# Shaping a minibinder for cyclic pyranopterin monophosphate synthase

The starting design is a 66-residue helical minibinder lying against a largely helical face of bacterial cyclic pyranopterin monophosphate synthase. All structures and effects on binding described here come from computation, not experiment.

Target: MARKSSAKQPAAEKPAAKLSHLGAGGEARMVDVSGKDTTERVAVAEGHIVMQTETLDIVLNGNAVKGDVLGAARIAGIMAAKRTHQLIPLCHPLPITKVAIDIEPDHRLPGFVVQATVKVTGQTGVEMEALTAASVACLTIYDMVKAVEKGMRIEGIRLLEKTGGKSGTYRAEGHEPNEKSSKG

Starting design: DDDDDDDDDDDDDRRRRRRLRALARAIQEALDENNDEVADELLREFRKIRSDPAFRRFFERYLRGE

Predicted complex (target, then binder):
Amino acid sequence: MARKSSAKQPAAEKPAAKLSHLGAGGEARMVDVSGKDTTERVAVAEGHIVMQTETLDIVLNGNAVKGDVLGAARIAGIMAAKRTHQLIPLCHPLPITKVAIDIEPDHRLPGFVVQATVKVTGQTGVEMEALTAASVACLTIYDMVKAVEKGMRIEGIRLLEKTGGKSGTYRAEGHEPNEKSSKG
Amino acid sequence: DDDDDDDDDDDDDRRRRRRLRALARAIQEALDENNDEVADELLREFRKIRSDPAFRRFFERYLRGE
Repeated sequence: MARKSSAKQPAAEKPAAKLSHLGAGGEARMVDVSGKDTTERVAVAEGHIVMQTETLDIVLNGNAVKGDVLGAARIAGIMAAKRTHQLIPLCHPLPITKVAIDIEPDHRLPGFVVQATVKVTGQTGVEMEALTAASVACLTIYDMVKAVEKGMRIEGIRLLEKTGGKSGTYRAEGHEPNEKSSKG
Repeated sequence: DDDDDDDDDDDDDRRRRRRLRALARAIQEALDENNDEVADELLREFRKIRSDPAFRRFFERYLRGE
């Protein structure tokens, strides 16, 4: 009696980031995350750094230096996105494919509006990475400008958008949620 | 000719500005290429310039556009 017994197994088992609950005598429960889709996932977050108009004018009147303060803040934001797992205990390292930090003066604040866009191809969203990047970019602007004004405020850190996960798409108003609500 | 075109003849300030901009560009390029070790090495140099007391005085003038 010939028996074809063992099927070929793929050399690579599915990724088994399993969590196990061992109950007394009869319970072994595994949390299987291998069923999540691998998709393009995008998150956009924003933050504001608010300063006096005179301080903003000083920074902007630095003229040919438009990249110096913004450049340092962009660098810090990009690195923070890539290192969010070192700061936020429940975040895992992610294979981030893009980090973009946009920083714009806003005379109505007054101050700067920072937007962080983070992309990944994977099973986990990047909203924490975007929030962390925007926050650290704002902190970097504070650090570079504090010699002029110590009373600056970092405000309005929020998620603007997340897409690509099938659990839901989130969108806030773009750059002006506070300003649009004044019509009423 | 040179970049010296105004009343400003402080060569140290011009050299610091050039070095800071060049480092920022190099760090950005390393991050864009996912060369994080290179970016960290260059950031160390950026921090040395940032922590110099003479740099703090220069940077304040720089922010004012002087």

From binder helix 2, Ile27, Gln28 and Leu31 cover the target's Ile75, Ile78 and Met79, while Arg21 pairs with target Asp68. Asn34, in the following loop, hydrogen-bonds to target Lys82. Helix 3 forms salt bridges from Asp36, Asp40 and Arg50 to the target's Lys82, Arg83 and Asp143, respectively. Helix 4 sets Phe59, Tyr62 and Leu63 against target Met144, Val65 and Val148.

Each step swaps binder residues in the best design so far and is judged against it.

## The charged contacts and the Met144 patch

Step 1 changes asparagine 34 to lysine and aspartate 40 to glutamate, altering partners of target Lys82 and Arg83. The variant ranks worse and cannot be placed reliably on the target. Repulsion between the new lysine and Lys82 is possible, but neither swap is tested alone.

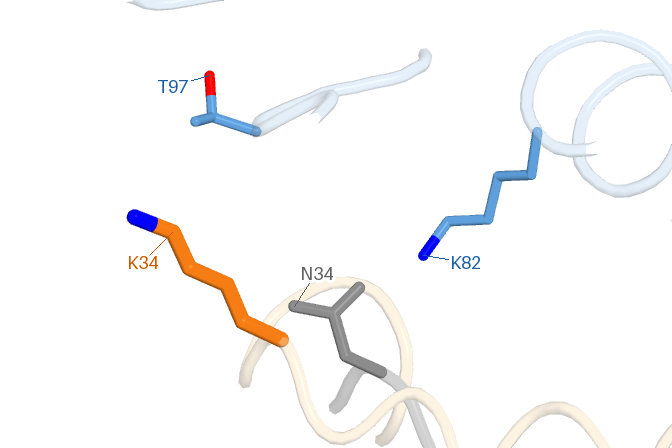
Asparagine 34 to lysine beside target Lys82 and Thr97, with the old side chain gray, the new one orange and target residues blue. Dashes in these pictures mark polar contacts in a single prediction; only those that persist from model to model count as bonds in the text.

Step 2 combines aspartate 40 to glutamate, arginine 50 to methionine and phenylalanine 59 to tryptophan. The old residues contact target Arg83, Asp143 and Met144, respectively. The combination is predicted to be beneficial, and all three swaps are kept. Glu40 preserves its salt bridge, Met50 grazes Met144, and binder Arg56 takes over the pairing with Asp143. Trp59 spreads across target Val65, Asp68, Val69 and Met144 and hydrogen-bonds to the Met144 backbone. Its broad ring and NH donor plausibly help, though the credit belongs to the set.

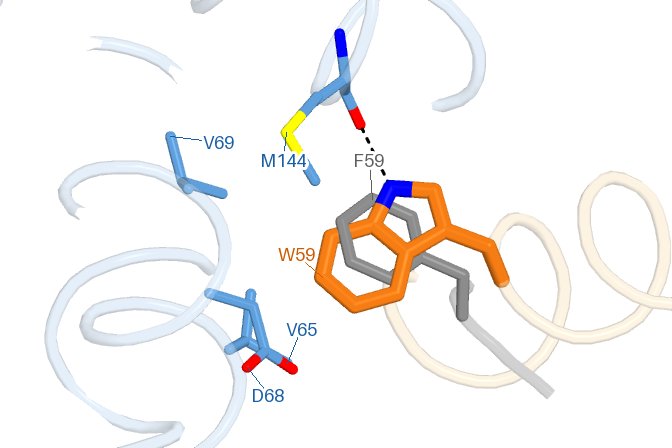
Phenylalanine 59 to tryptophan, with target Val65, Asp68, Val69 and Met144.

## Helix 2 and the surface around Ile78

Step 3 changes arginine 21 to histidine, isoleucine 27 to lysine and leucine 31 to tryptophan. Arg21 pairs with target Asp68, Ile27 rests on Ile75, and Leu31 meets Ile78 and Lys82. The design ranks far worse, with no dependable binding position. A lost salt bridge, a charge on a nonpolar surface and excess bulk could each contribute.

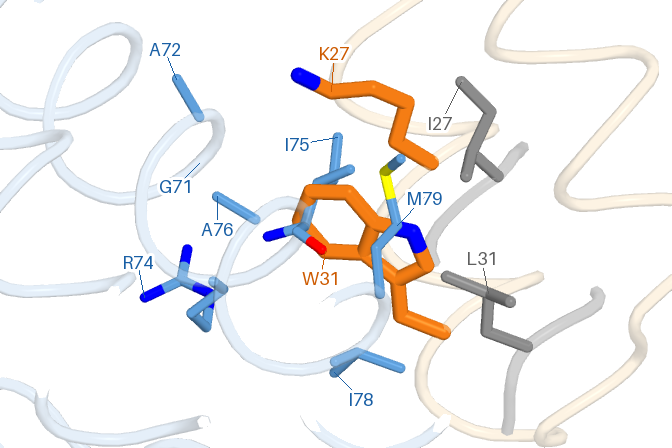
Leucine 31 to tryptophan and isoleucine 27 to lysine, overlaid on the earlier design's pose, with target residues including Ile75, Ile78 and Met79.

Step 4 changes only leucine 31 to valine, at the same contact with target Ile78 and Lys82. This is expected to reduce affinity. Valine still touches Ile78 but loses Lys82, suggesting that leucine's reach matters.

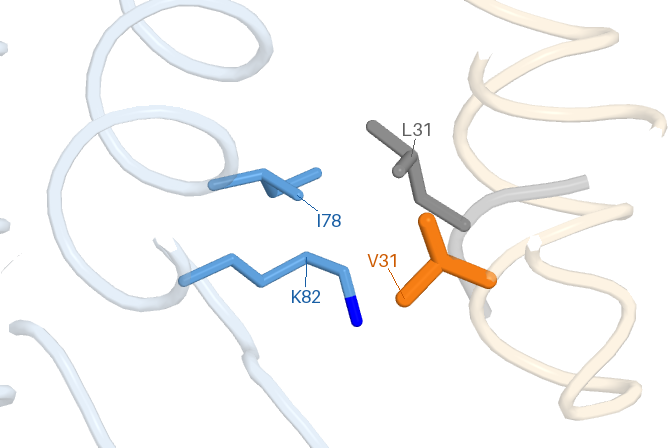
Leucine 31 to valine, with target Ile78 and Lys82.

Step 5 makes three swaps: leucine 31 to phenylalanine, asparagine 34 to glutamate and arginine 64 to leucine. Leu31 and Asn34 both meet target Lys82, while Arg64 hydrogen-bonds to the backbone of Ala147. The variant comes out behind in the prediction. Its placement is uncertain, so the loss cannot be traced to a particular contact.

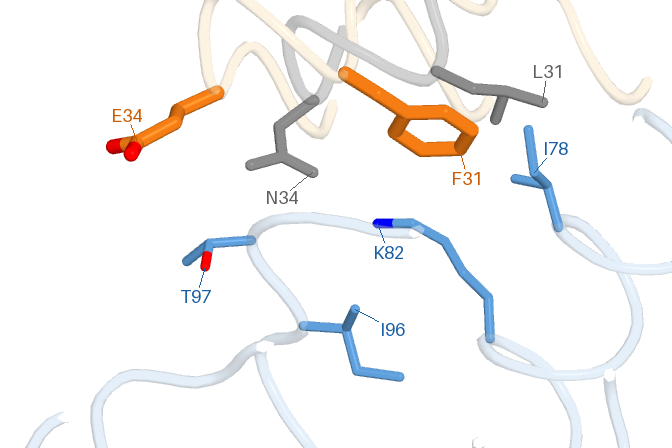
Leucine 31 to phenylalanine and asparagine 34 to glutamate, with target Ile78, Lys82, Ile96 and Thr97.

## Helix 4 at Met144

Step 6 changes tryptophan 59 to arginine, replacing the ring that spans target Val65, Asp68, Val69 and Met144. The swap is predicted to weaken binding. Arginine retains only Val65 and Met144, the backbone hydrogen bond disappears, and binder Arg56 loses Asp143. A flexible, charged chain seems a poor substitute on this mostly nonpolar patch.

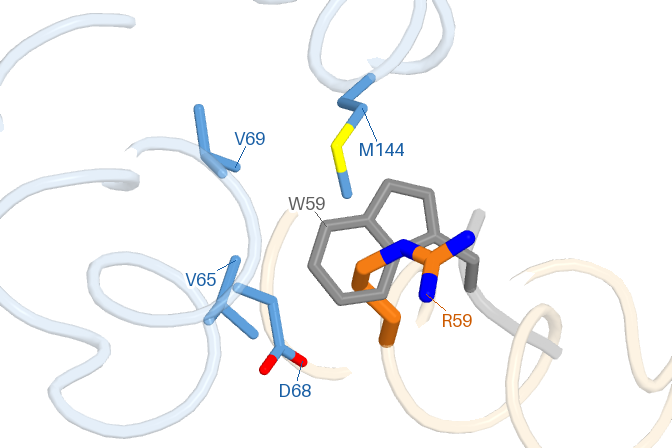
Tryptophan 59 to arginine, with target Val65, Asp68, Val69 and Met144.

## Helix 3 at Lys82 and Met79

Step 7 changes aspartate 36 to glutamate, lengthening the side chain that forms a salt bridge with target Lys82. It ranks worse. Glu36 only brushes the lysine, so the correct charge apparently needs the correct spacing too.

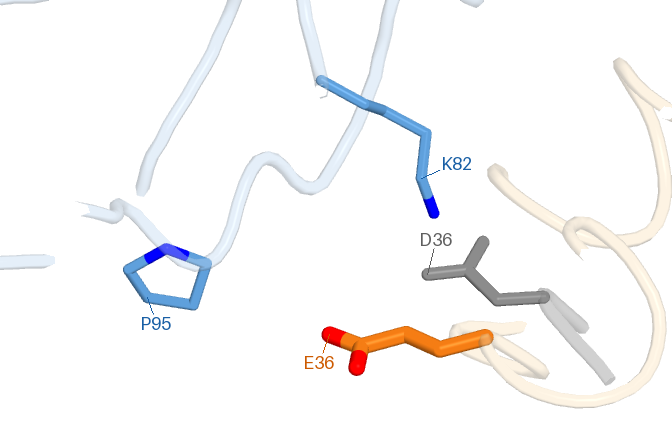
Aspartate 36 to glutamate, with target Lys82 and Pro95.

Step 8 alters the same partner of Lys82, changing aspartate 36 to tyrosine. The predicted effect is deleterious. Tyrosine lies against Lys82 and hydrogen-bonds to the backbone of target Ile96, but these contacts seem not to repay the lost salt bridge.

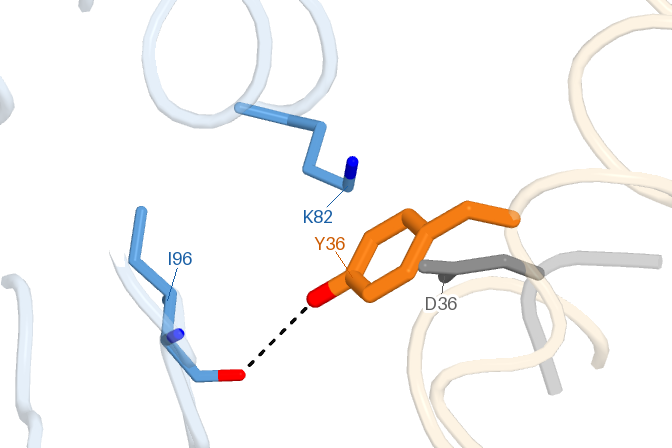
Aspartate 36 to tyrosine, with target Lys82 and Ile96.

Step 9 changes leucine 43 to proline, where the leucine touches target Met79. The design falls far behind in the prediction and has no well-defined position on the target. Proline lacks a backbone NH and probably disrupts helix 3.

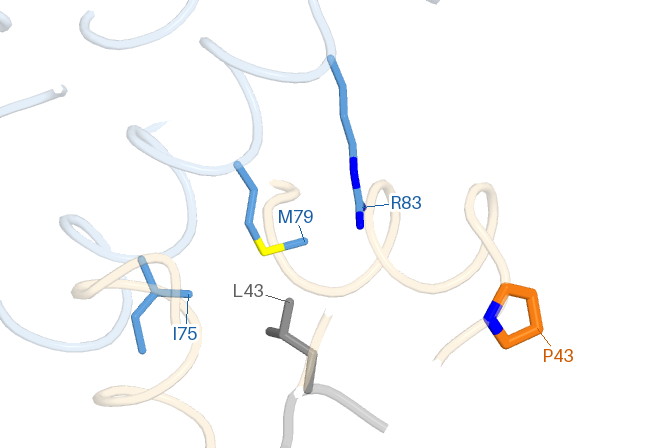
Leucine 43 to proline, overlaid on the earlier design's pose, with target Ile75, Met79 and Arg83.

## Contacts across the binding face

Step 10 pairs arginine 17 to valine with isoleucine 27 to methionine. Arg17 bonds to the target's Ala64 backbone and Asp68, while Ile27 covers Ile75. The pair ranks worse, and no trustworthy complex emerges to show which swap is responsible.

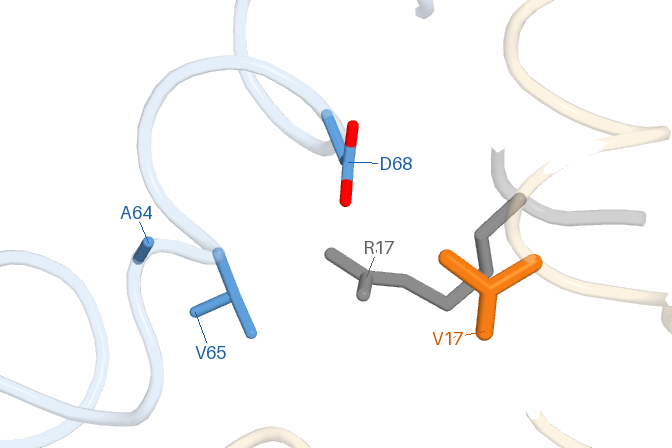
Arginine 17 to valine, with target Ala64, Val65 and Asp68.

Step 11 changes asparagine 34 to aspartate, at the loop's hydrogen bond to target Lys82. This is expected to reduce affinity, and the binder's placement becomes uncertain. An acid near a lysine looks attractive, and the contacts do not explain the result. Since variants with either charge here rank worse, the neutral amide may suit the loop better.

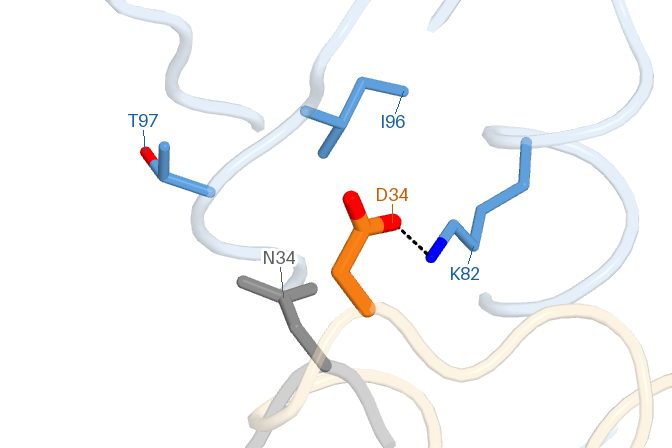
Asparagine 34 to aspartate, with target Lys82, Ile96 and Thr97.

Step 12 combines arginine 21 to phenylalanine, tryptophan 59 to histidine and leucine 63 to valine. Arg21 pairs with target Asp68, Trp59 covers the Met144 patch, and Leu63 touches Val145 and Val148. The combination is predicted to be strongly deleterious, with no reliable docking. Removing a salt bridge while shrinking two nonpolar contacts may cost too much at once.

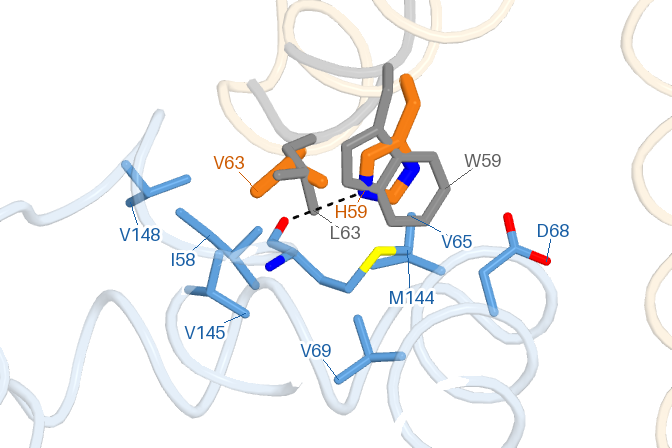
Leucine 63 to valine and tryptophan 59 to histidine, with target residues including Val65, Met144, Val145 and Val148.

Step 13 changes glutamine 28 to glutamate, glutamate 40 to arginine and tryptophan 59 to tyrosine. Gln28 skims target Arg74 and Ile78, Glu40 pairs with Arg83, and Trp59 occupies its patch. The variant ranks worse. Binder Glu28 and Asp32 gain salt bridges to target Arg74 and Lys98, but Arg40 finds no stable partner and Arg56 loses Asp143. Tyr59 keeps only Asp68 and Met144. The new charge pairs apparently cannot offset these losses.

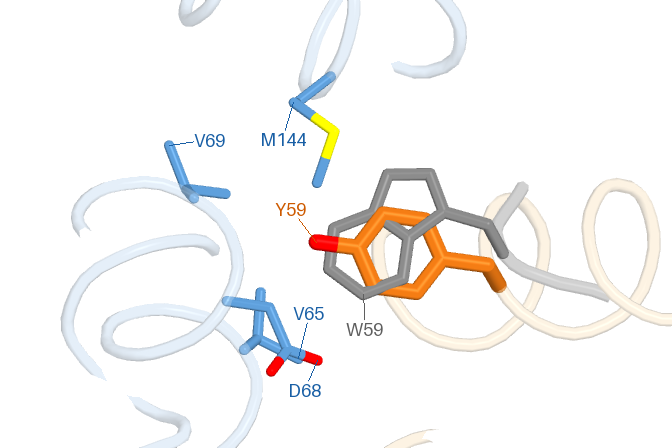
Tryptophan 59 to tyrosine, with target Val65, Asp68, Val69 and Met144.

## The middle of helix 3

Step 14 changes leucine 43 to tyrosine, at the contact with target Met79. The swap is predicted to strengthen binding greatly and is carried forward. Tyrosine reaches Ile75, Ala76, Met79 and Arg83, probably filling space that leucine leaves open. Elsewhere, binder Glu40 gains contact with Met79 and Tyr62 bonds to the target's Asn63 backbone, while Phe46 loses Ile75.

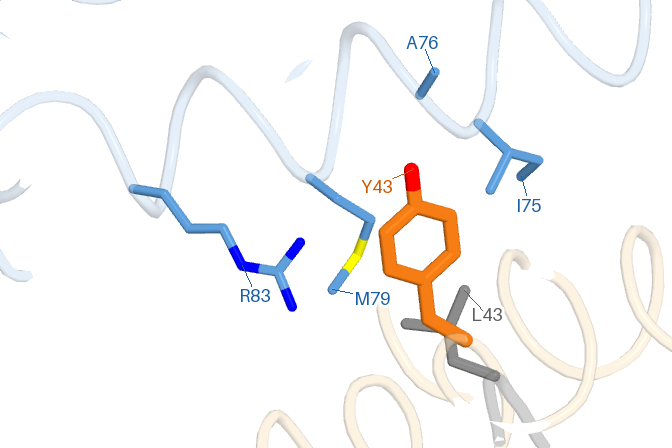
Leucine 43 to tyrosine, with target Ile75, Ala76, Met79 and Arg83.

Step 15 changes arginine 18 to glutamate and tyrosine 43 to leucine. Arg18 has no consistent target contact, whereas Tyr43 stretches from target Ile75 to Arg83. The design ranks far worse. Glu18 also lacks a partner, Leu43 touches only Met79, and Tyr62 loses its bond to Asn63. Given the preceding step, removal of the ring is the likely cause.

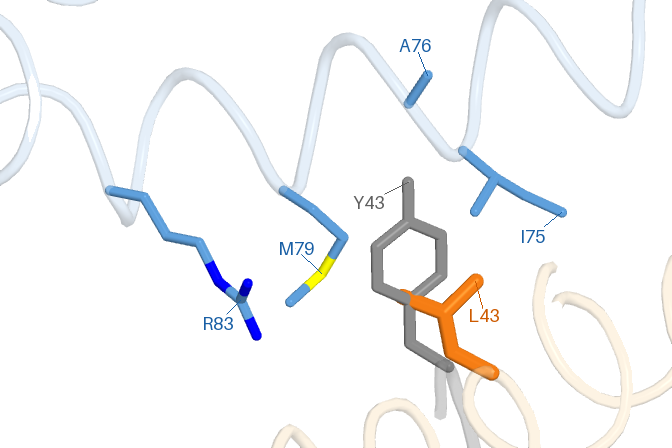
Tyrosine 43 to leucine, with target Ile75, Ala76, Met79 and Arg83.

## Helix 4 and the flanking contacts

Step 16 combines leucine 31 to glutamine, glutamate 40 to glutamine and leucine 63 to phenylalanine. Leu31 covers target Ile78, Met79 and Lys82, Glu40 meets Met79 and Arg83, and Leu63 sits against Ile58, Val145 and Val148. Affinity is expected to fall sharply, and the binding arrangement is unresolved. Added polarity at 31, lost charge at 40 and crowding at 63 are all possible causes.

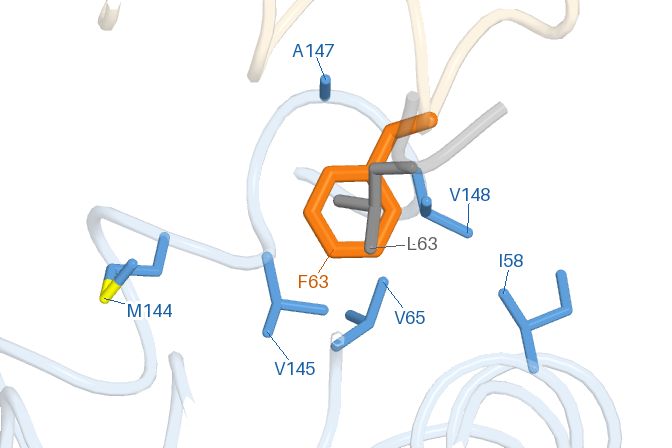
Leucine 63 to phenylalanine, with target residues including Ile58, Val145 and Val148.

Step 17 changes arginine 17 to leucine and tyrosine 62 to leucine. Arg17 now only grazes target Ala64 and Asp68, while Tyr62 touches Val65 and bonds to the Asn63 backbone. The pair comes out ahead in the prediction and is kept. Leu17 makes little contact, just brushing Asp68. Leu62 nestles against Asn63 and Val65 and hydrogen-bonds to Asn63 through its own backbone. A closer fit there may explain the gain, although the swaps are not separated.

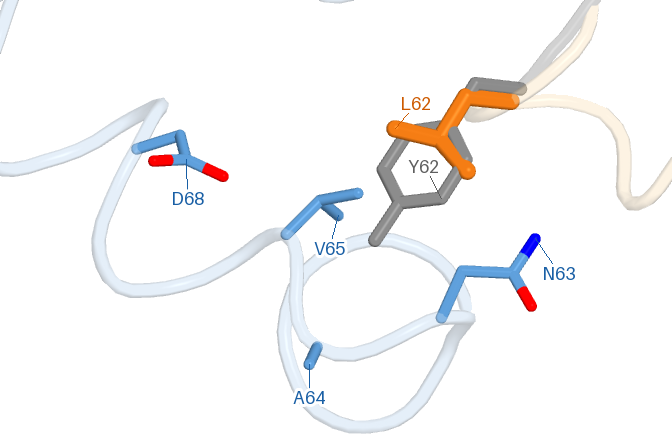
Tyrosine 62 to leucine, with target Asn63, Ala64, Val65 and Asp68.

## What the target wants

The design from step 17 is the best overall. It ranks far better than the start and has a confidently modelled interface, carrying Leu17, Glu40, Tyr43, Met50, Trp59 and Leu62.

Final design: DDDDDDDDDDDDDRRRLRRLRALARAIQEALDENNDEVAEELYREFRKIMSDPAFRRFWERLLRGE

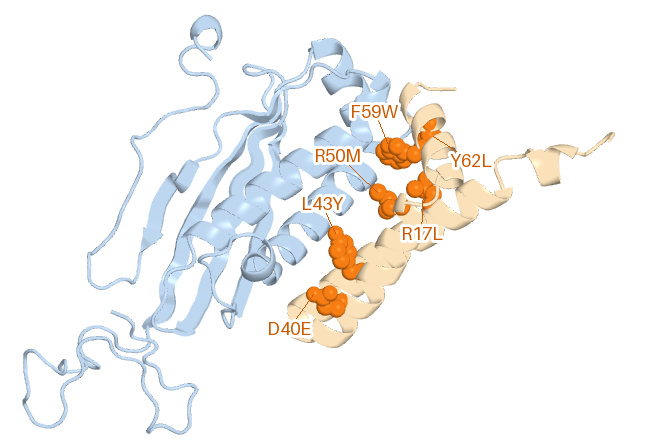
The whole final complex, with the target pale blue, the binder pale orange and side chains that differ from the start as orange spheres.

The predictions favor two large aromatic anchors on the binder: tyrosine at 43 against target Ile75, Met79 and Arg83, and tryptophan at 59 across Val65, Asp68, Val69 and Met144. Medium aliphatic side chains complete the nonpolar surface, with Leu31 on target Ile78 and Met79, Ile27 on Ile75, Leu62 on Val65, and Leu63 on Ile58, Val145 and Val148. Among these, only Leu31 is supported by a lone swap.

Around this core, the predictions favor a short acid at 36 for target Lys82 and a neutral asparagine at 34. The best design also pairs binder Glu40 with Arg83, Arg21 with Asp68, and Arg56 with Asp143. The changes to avoid, as modelled, are proline within helix 3, smaller or charged replacements for the anchors, a shorter side chain at 31, a longer one at 36, and added charge at 34.